Student: The target is an NAD(P)-binding domain-containing protein from Streptococcus equinus, possibly just one domain of it: MANISIFGKGNMAQALKARYEEAGNTVTLIGHEADALLGEIVILAVPYPAVDDILSKYASALNGKIVVDITNPLDFNTLCQL

The starting design is an antibody Fv: VH: QVQLQQSGAELVKPGASVKLSCKASGYDIKWYYLQWVKQRPGQGLEWIGEIWPVIGEINYNQKFKGKATLTVDTSSSTAYMQLSSLTSEDSAVYYCANTIKGQSYWGQGTTLTVSS VL: DVVMTQTPLSLPVSLGDQASISCRSSQSLLDSSGTNFLHWYLQKPGQSPKLLIYKASNRASGVPDRFSGSGSGTDFTLKISRVEAEDLGVYFCSQDFGIPDTFGGGTKLEIK

Predicted complex (target, then binder):
């Protein structure tokens, strides 16, 4: 059971939210309300070109968090095991 | 101070297209969803869609897919909505809006009249 | 789509009365974090909508404390403890739990 934050509100973000909530996790979608506290696991459901922008902008808030980029095959395998 | 300034009223003929604009100031438009809402006289509000420029995410209300096209020019801090194949049903006031840090900001609205 | 049903459609009041507006959603708006994705707006004549209450019960900046929101899940209420002339207009609830966002049909608060 974890607090998971997902960047994005599109089809992938919604599908991940539903799956992880069904598994008993607390899930928050980031983008509509920018000042929410990030959970311990942060999923970037964003296109590859946006990843660096997000990591740069949110560097302080991401410190100490597990960051999962769904465009990275290694990170995608991690998502499947959560 | 956050402000959304919309383009002026439009009078257009059926079958044409129009491009409405929404200029943002007081914040960086790249980092926040910007939404568009339709309001016909005496009717409620209809959400058209939203765009989050930094990630290029666009979410449309299915009712408006094919009717509305959302874009943003981040260098000019301006969002656009193009409405195509106009009919009298498209006559309405159109708002752009966002939510930043628990506050909601709305443009002043653009009146579109589609008349033959 | 989540259907938002407001009652009443018209609410005539005298200044100083308490007013109560109901909003019901066709699906729960409560997410796993305990947040209700339900918001209230006021649209005064000739103006764009203005946020009053966000996430069911939080007053937006600059909104007087005579406005309060309550409820959870599918049933929500906006209360105005003492109606003032500046409170007249149309009230909308909205949800952004899912896509598309949807709005209630509105409640017109007007003088008897």
């Amino acid at each position: 059971m974890a607090n998971i934050s997902i960047f994005g509100k599109g089809n992938m973000a919604q599908a991940l939210k539903a799956r992880y909530e069904e598994a008993g996790n607390t899930v928050t979608l980031i983008g509509h309300e920018a000042d929410a506290l990030l959970g311990e696991i942060v999923i970037l459901a964003v296109p590859y070109p946006a990843v660096d922008d997000i990591l740069s902008k949110y560097a302080s808030a991401l410190n100490g968090k597990i960051v999962v980029d769904i465009t990275n095959p290694l990170d995608f395998n991690t998502l499947c095991q959560l | 101070q956050v402000q959304l300034q919309q383009s002026g009223a439009e009078l257009v003929k059926p079958g044409a297209s129009v491009k409405l604009s929404c200029k943002a100031s007081g914040y960086d438009i790249k980092w926040y969803y910007l939404q568009w809402v339709k309001q016909r006289p005496g009717q409620g509000l209809e959400w058209i869609g939203e765009i989050w420029p930094v990630i290029g995410e666009i979410n449309y209300n299915q009712k408006f897919k094919g009717k509305a096209t959302l874009t943003v020019d981040t260098s000019s801090s301006t969002a656009y909505m193009q409405l195509s194949s106009l009919t009298s049903e498209d006559s309405a006031v159109y708002y752009c809006a966002n939510t930043i840090k628990g506050q909601s900001y709305w443009g002043q609205g653009t009146t579109l009249t589609v008349s033959s | 789509d989540v259907v938002m049903t407001q009652t009443p459609l018209s609410l005539p009041v005298s200044l100083g009365d308490q007013a109560s507006i109901s909003c019901r959603s066709s699906q729960s708006l409560l997410d796993s974090s305990g947040t209700n994705f339900l918001h209230w707006y006021l649209q005064k004549p000739g103006q764009s909508p203005k946020l009053l209450i966000y996430k069911a019960s939080n007053r937006a900046s600059g909104v007087p404390d005579r406005f309060s929101g309550s409820g959870s899940g599918t049933d929500f209420t906006l209360k105005i403890s003492r109606v003032e002339a500046e409170d007249l207009g149309v009230y909308f609830c909205s949800q952004d739990f899912g896509i598309p966002d949807t709005f209630g049909g509105g409640t017109k608060l007007e003088i008897k």

How does it sit on the target?

Tutor: All structures and binding outcomes here are computed, not measured. Numbering is sequential along each chain; HC and LC mark the binder's heavy and light chains, and unmarked residues are the target's.

Several side chains surround target Lys9: HC Glu50 forms a salt bridge, HC Tyr33 and HC Glu57 hydrogen-bond to its backbone, and LC Ile99 rests against it. HC Trp52 covers Phe7, Gly8, Ile30 and Gly31, HC Ile55 meets Val46 and Ala50, and LC Asp96 hydrogen-bonds to His32. Further salt bridges join HC Lys30 to Asp53 and LC Asp31 to Lys17. This design is our reference until a variant beats it.

Student: How does HC Thr99→His affect binding?

Tutor: It probably matches the reference in predicted binding, so it is not kept. Neither side chain at this CDR-H3 position contacts the target steadily. Elsewhere, HC Glu57 stops packing against Lys9, at no evident cost.

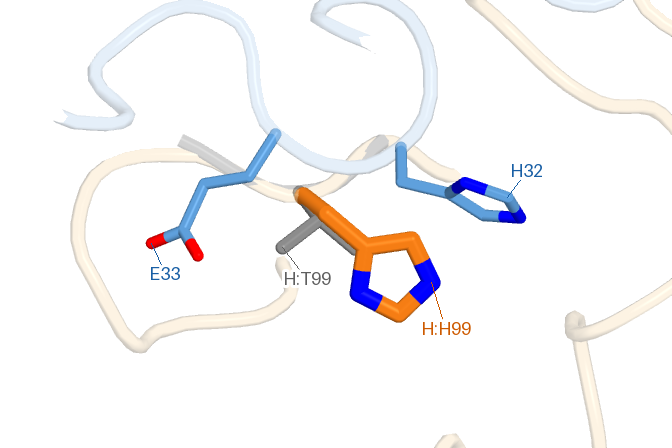
HC Thr99→His, with the old side chain gray, the new one orange, and target His32 and Glu33 blue. Here and below, any dashes link polar atoms that lie close in one sampled model; the description keeps to bonds found in a majority of the models.

Student: Does HC Glu57→Thr/LC Asp96→Asn gain or lose affinity?

Tutor: It loses a great deal of predicted affinity. No reliable pose emerges, so the new contacts are unknown. Threonine may be too short for glutamate's hydrogen bonds to the Lys9 and Gly10 backbone, while asparagine removes the charge beside His32. Either could be responsible.

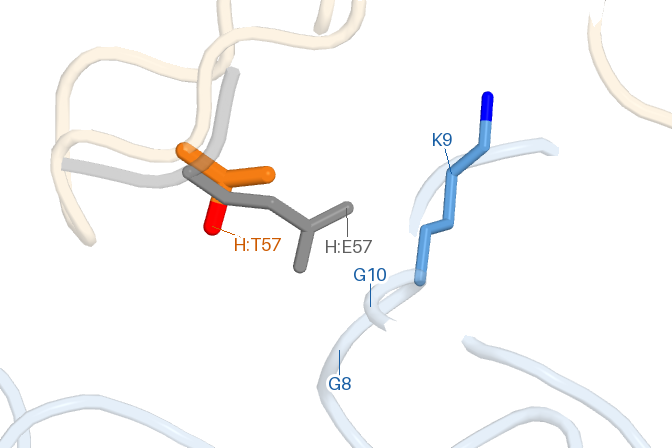
HC Glu57→Thr with target Gly8, Lys9 and Gly10.

Student: How does HC Ile55→Leu/LC Asp96→Lys/LC Ile99→Thr rank?

Tutor: Far below the reference in the predictions, with its placement uncertain. The swaps reshape the side chain at Val46 and Ala50, reverse the charge by His32 and reduce the nonpolar surface against Lys9. Their effects cannot be separated.

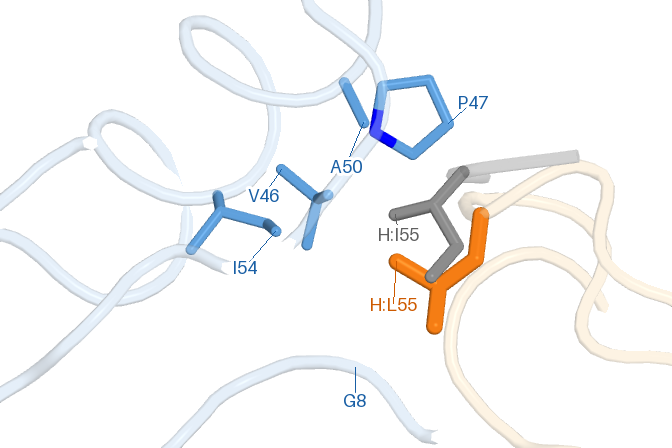
HC Ile55→Leu with target Val46, Ala50 and Ile54.

Student: What does HC Glu50→Phe/LC Lys55→Asn/LC Asp96→Asn do?

Tutor: It is predicted to underperform the reference badly, and has no dependable pose. Phenylalanine cannot form the salt bridge to Lys9, a plausible cost, but His32's partner changes too. LC Lys55 only grazes Glu33 in the reference.

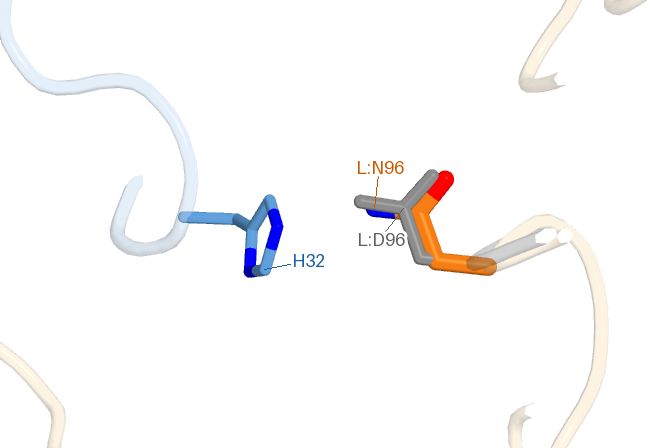
LC Asp96→Asn beside target His32, with the variant laid onto the earlier design's pose.

Student: What happens to affinity with HC Trp52→Tyr/LC Phe97→Leu?

Tutor: It gains predicted affinity and becomes the reference. HC Tyr52 still lies against Gly8 and Gly31 but gives up Phe7 and Ile30. LC Leu97 brushes Gln14 and His32, where phenylalanine makes no stable contact, and HC Glu50 now also packs against Lys9. Glycines leave the backbone exposed, which may suit a single flat ring, though neither swap can claim the gain alone.

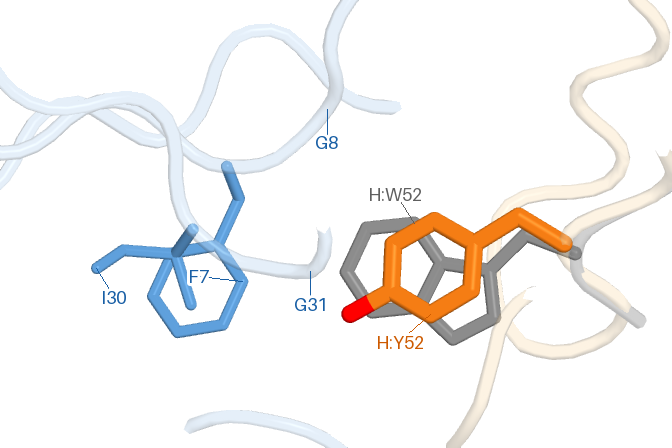
HC Trp52→Tyr with target Phe7, Gly8, Ile30 and Gly31.

Student: Where does LC Phe37→Arg/LC Asp96→Thr rank?

Tutor: Far below the reference in computed binding. Both original residues press against His32, and LC Phe37 also meets Glu33. Trading a ring for a flexible cation may disrupt that seat, but the variant's pose is too uncertain to tell.

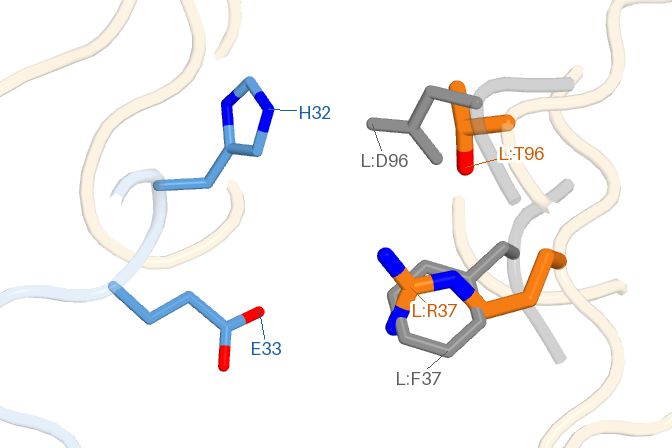
LC Phe37→Arg/LC Asp96→Thr with target His32 and Glu33.

Student: How does HC Asn59→Tyr/HC Thr99→Lys fare?

Tutor: It is expected to underperform the reference. HC Tyr59 turns a faint touch into hydrogen bonds with the Lys9 and Gly10 backbone, plus packing against Lys9. However, HC Lys99, replacing a threonine that skims Ala34, brings positive charge near Lys9. HC Tyr33 loses its hydrogen bond, and HC Glu50 and HC Tyr52 lose some packing. Repulsion or crowding may outweigh the new bonds.

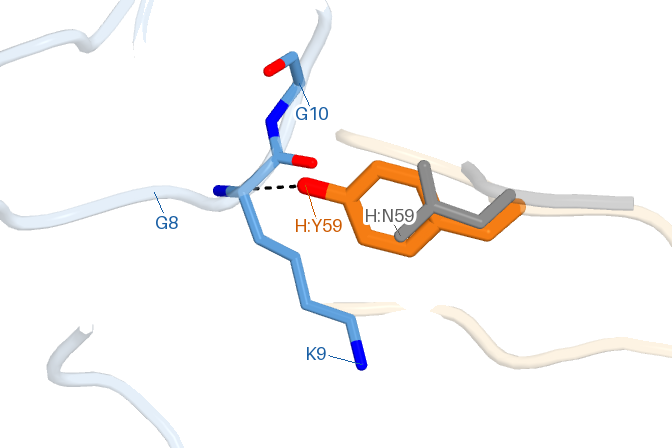
HC Asn59→Tyr with target Gly8, Lys9 and Gly10.

Student: Does HC Thr99→His/LC Phe37→Tyr/LC Ile99→Val gain or lose affinity?

Tutor: Neither; predicted affinity is conserved, and the reference stays. LC Tyr37 keeps the ring against His32 and Glu33 and adds a hydrogen bond to Glu33. HC His99 still skims Ala34, and LC Val99 still meets Lys9. The new bond may merely repay the cost of displacing water.

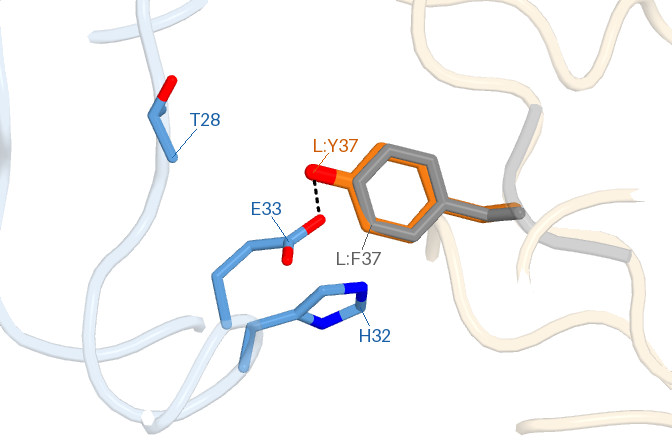
LC Phe37→Tyr with target Thr28, His32 and Glu33.

Student: How should HC Glu50→Tyr/LC Asp96→Leu be ranked?

Tutor: Far below the reference, by prediction, and without a trustworthy pose. The acids facing Lys9 and His32 both give way to bulkier, neutral residues. Lost charge pairing is a reasonable suspect, as is poor fit.

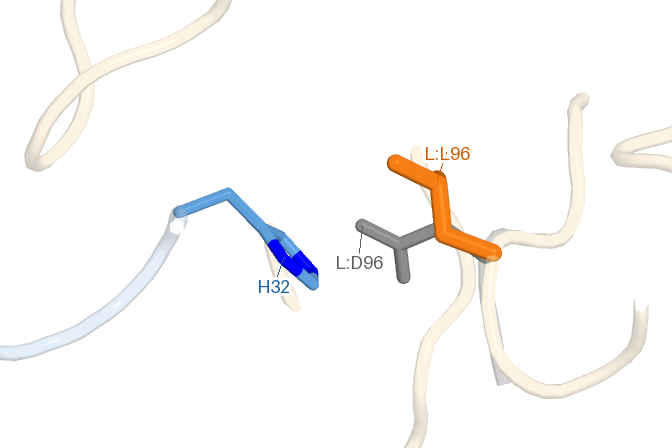
LC Asp96→Leu with target His32.

Student: What is the effect of LC Ile99→Val alone?

Tutor: It probably matches the reference in modelled binding, and is not adopted. The shorter valine only just reaches Lys9, suggesting that isoleucine's closer packing contributes little.

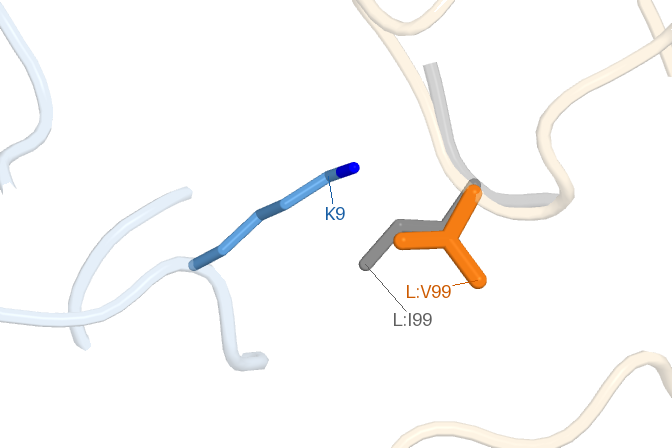
LC Ile99→Val with target Lys9.

Student: How does affinity respond to HC Tyr33→Phe/HC Ile55→Thr/LC Asp96→Thr?

Tutor: It is predicted to fall. HC Phe33 stays against Lys9 and Gly31 but, lacking the hydroxyl, loses the bond to Lys9's backbone. HC Thr55 still meets Val46 and Ala50, though its polarity may suit them less. LC Thr96 keeps a backbone hydrogen bond to His32 without the packing, and HC Tyr52 no longer packs against Gly8 and Gly31. Any of these could contribute.

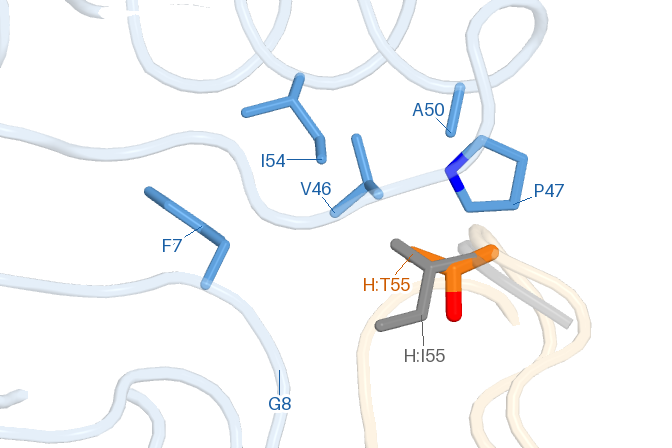
HC Ile55→Thr with target Phe7, Val46, Ala50 and Ile54.

Student: Where would you place HC Thr99→His/LC Ser33→Asn/LC Ile99→Val?

Tutor: Above the reference in predicted binding, so all three swaps carry forward. LC Ser33 only brushes Thr26 and Thr28, whereas the longer asparagine hydrogen-bonds to Thr28 and Glu33. HC His99 still skims Ala34, LC Val99 eases off Lys9, and HC Lys30 gains packing against Asp53. Since the other two swaps look neutral in earlier variants, asparagine is the likeliest contributor, though it is not tried alone.

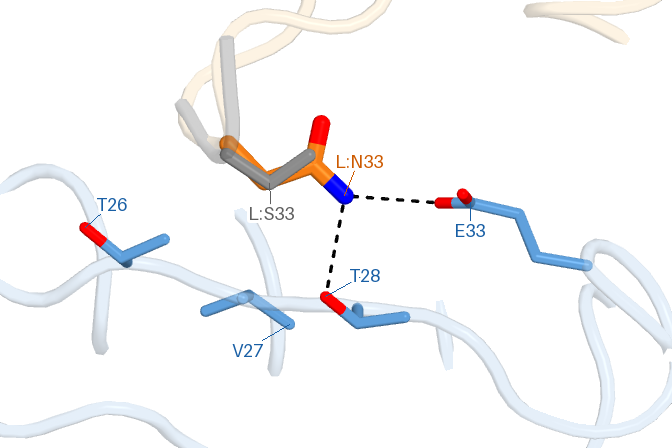
LC Ser33→Asn with target Thr26, Val27, Thr28 and Glu33.

Student: How does HC Tyr33→Asn/HC Val54→Tyr/HC Ile55→Leu compare?

Tutor: It is expected to underperform the new reference by a wide margin. HC Tyr54 settles against Phe7, Gly31 and Ile54, where valine makes only glancing contacts, and HC Leu55 meets Phe7, Val46 and Ile54 but leaves Ala50. LC Asp96 even gains hydrogen bonds. Yet HC Asn33 loses tyrosine's hold on Lys9 and scarcely reaches Gly31 and His32, while HC Trp31 comes away from Ile54 and Tyr58. The new contacts apparently cannot replace the old.

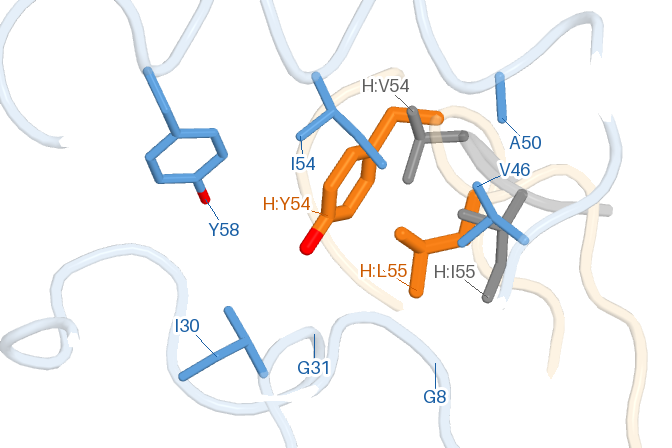
HC Val54→Tyr/HC Ile55→Leu with target Gly31, Val46, Ala50 and Ile54.

Student: Does HC Tyr33→Pro/LC Ser32→Asn raise or lower affinity?

Tutor: It lowers predicted affinity sharply, leaving no credible pose. Proline offers neither the aromatic ring nor the hydroxyl used at Lys9. Asparagine may also fit poorly where the small serine hydrogen-bonds to Glu21 and the Val27 backbone.

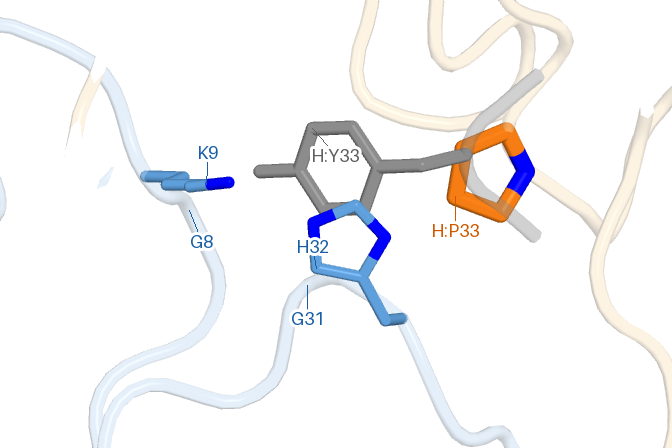
HC Tyr33→Pro with target Gly8, Lys9, Gly31 and His32.

Student: How does HC Ile55→Val/HC Gly102→Ala/LC Ser32→Gly rank?

Tutor: Far below the reference, as modelled. LC Gly32 loses serine's bonds to Glu21 and Val27, and neighbouring LC Asn33 trades its bonds to Thr28 and Glu33 for the Val27 backbone. HC Val55 retains Val46 and Ala50, and HC Ala102 loses only a faint touch on Asp35. That points toward the missing serine hydroxyl, without isolating it.

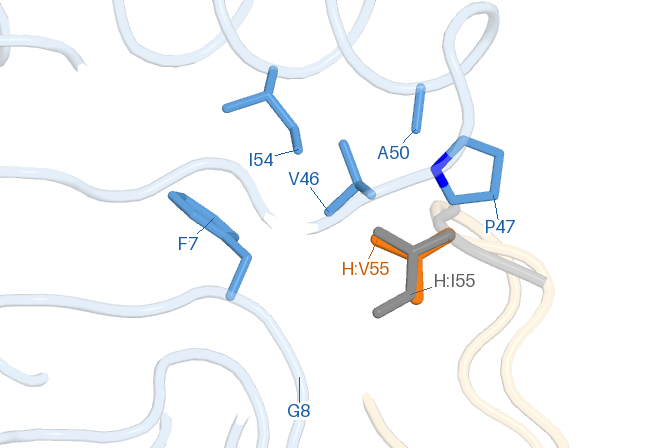
HC Ile55→Val with target Val46, Pro47, Ala50 and Ile54.

Student: What does LC Pro100→Val do?

Tutor: It is predicted to outperform the reference, and replaces it. Neither residue contacts the target steadily, but the CDR-L3 neighbours change: LC Leu97 and LC Gly98 gain backbone hydrogen bonds to Gln14 and Lys9, respectively, and LC Val99 packs against Gly10. Removing proline's constraint may let the loop settle better. The gain comes despite LC Asn33 losing its bonds to Thr28 and Glu33, and HC Glu57 its packing against Lys9.

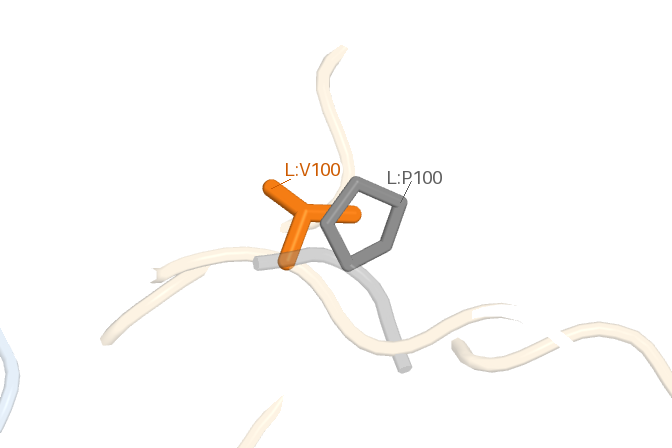
LC Pro100→Val, with no target residue close enough to be drawn.

Student: Does HC Lys101→Asn/LC Phe37→Tyr gain or lose affinity?

Tutor: Neither; computed affinity holds about steady, and the reference stays. HC Asn101 has less contact with Asp35 than lysine does, and HC Gly102 loses its bond there. LC Tyr37 hydrogen-bonds to Glu33 but gives up packing against His32, while LC Asn33 regains Thr28. The gains and losses may cancel.

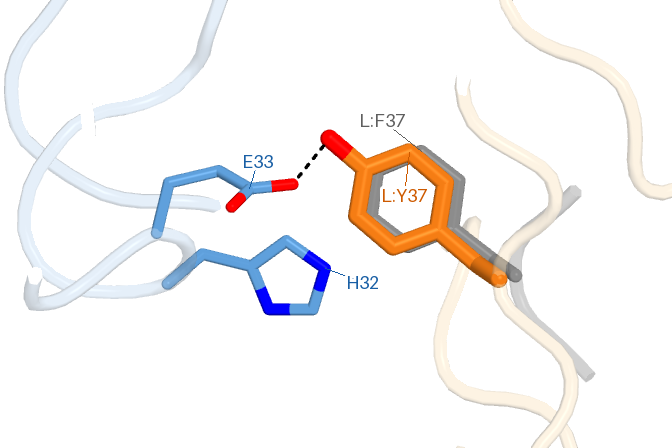
LC Phe37→Tyr with target His32 and Glu33.

Student: Where does HC Gly102→Lys rank?

Tutor: About level with the reference in predicted binding, so it is not kept. Both residues bond to Asp35 through their backbone, which may explain why the added side chain matters little.

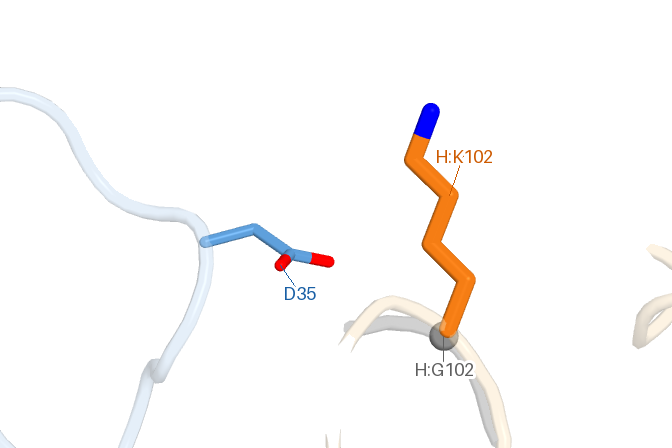
HC Gly102→Lys with target Asp35.

Student: Which design is best overall?

Tutor: The one carrying HC Trp52→Tyr/HC Thr99→His/LC Ser33→Asn/LC Phe97→Leu/LC Ile99→Val/LC Pro100→Val. It is predicted to bind far better than the start, with moderate confidence in its interface.

Its sequence is: VH: QVQLQQSGAELVKPGASVKLSCKASGYDIKWYYLQWVKQRPGQGLEWIGEIYPVIGEINYNQKFKGKATLTVDTSSSTAYMQLSSLTSEDSAVYYCANHIKGQSYWGQGTTLTVSS VL: DVVMTQTPLSLPVSLGDQASISCRSSQSLLDSNGTNFLHWYLQKPGQSPKLLIYKASNRASGVPDRFSGSGSGTDFTLKISRVEAEDLGVYFCSQDLGVVDTFGGGTKLEIK

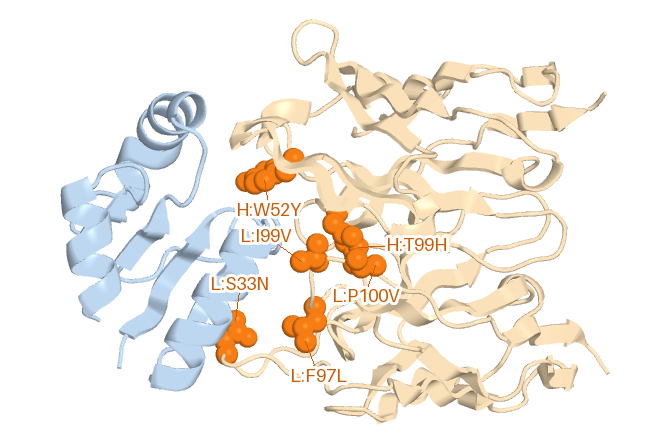
The whole final complex, with the target pale blue, the binder pale orange and the side chains that differ from the start as orange spheres.

Student: What does this target want from a binder?

Tutor: The predictions favor acids and hydrogen-bonding partners around Lys9: HC Glu50 and LC Asp101 for its charge, and HC Tyr33 and HC Glu57 for its backbone. They favor HC Tyr52's ring over Gly8 and Gly31, nonpolar HC Ile55 at Val46 and Ala50, and bulky HC Trp31 along the helix from Asp53 to Tyr58. On the light chain, they favor LC Asp96 and an aromatic at LC 37 beside His32 and Glu33, small polar LC Ser32 at Glu21, and valine over proline at LC 100, apparently for loop shape.

They disfavor variants that put positive charge near Lys9 or replace HC Tyr33, HC Glu50, HC Ile55, HC Glu57, LC Ser32 or LC Asp96, although all that evidence comes from combined swaps. Above all, they argue against adding contacts at the expense of the existing hold around Lys9.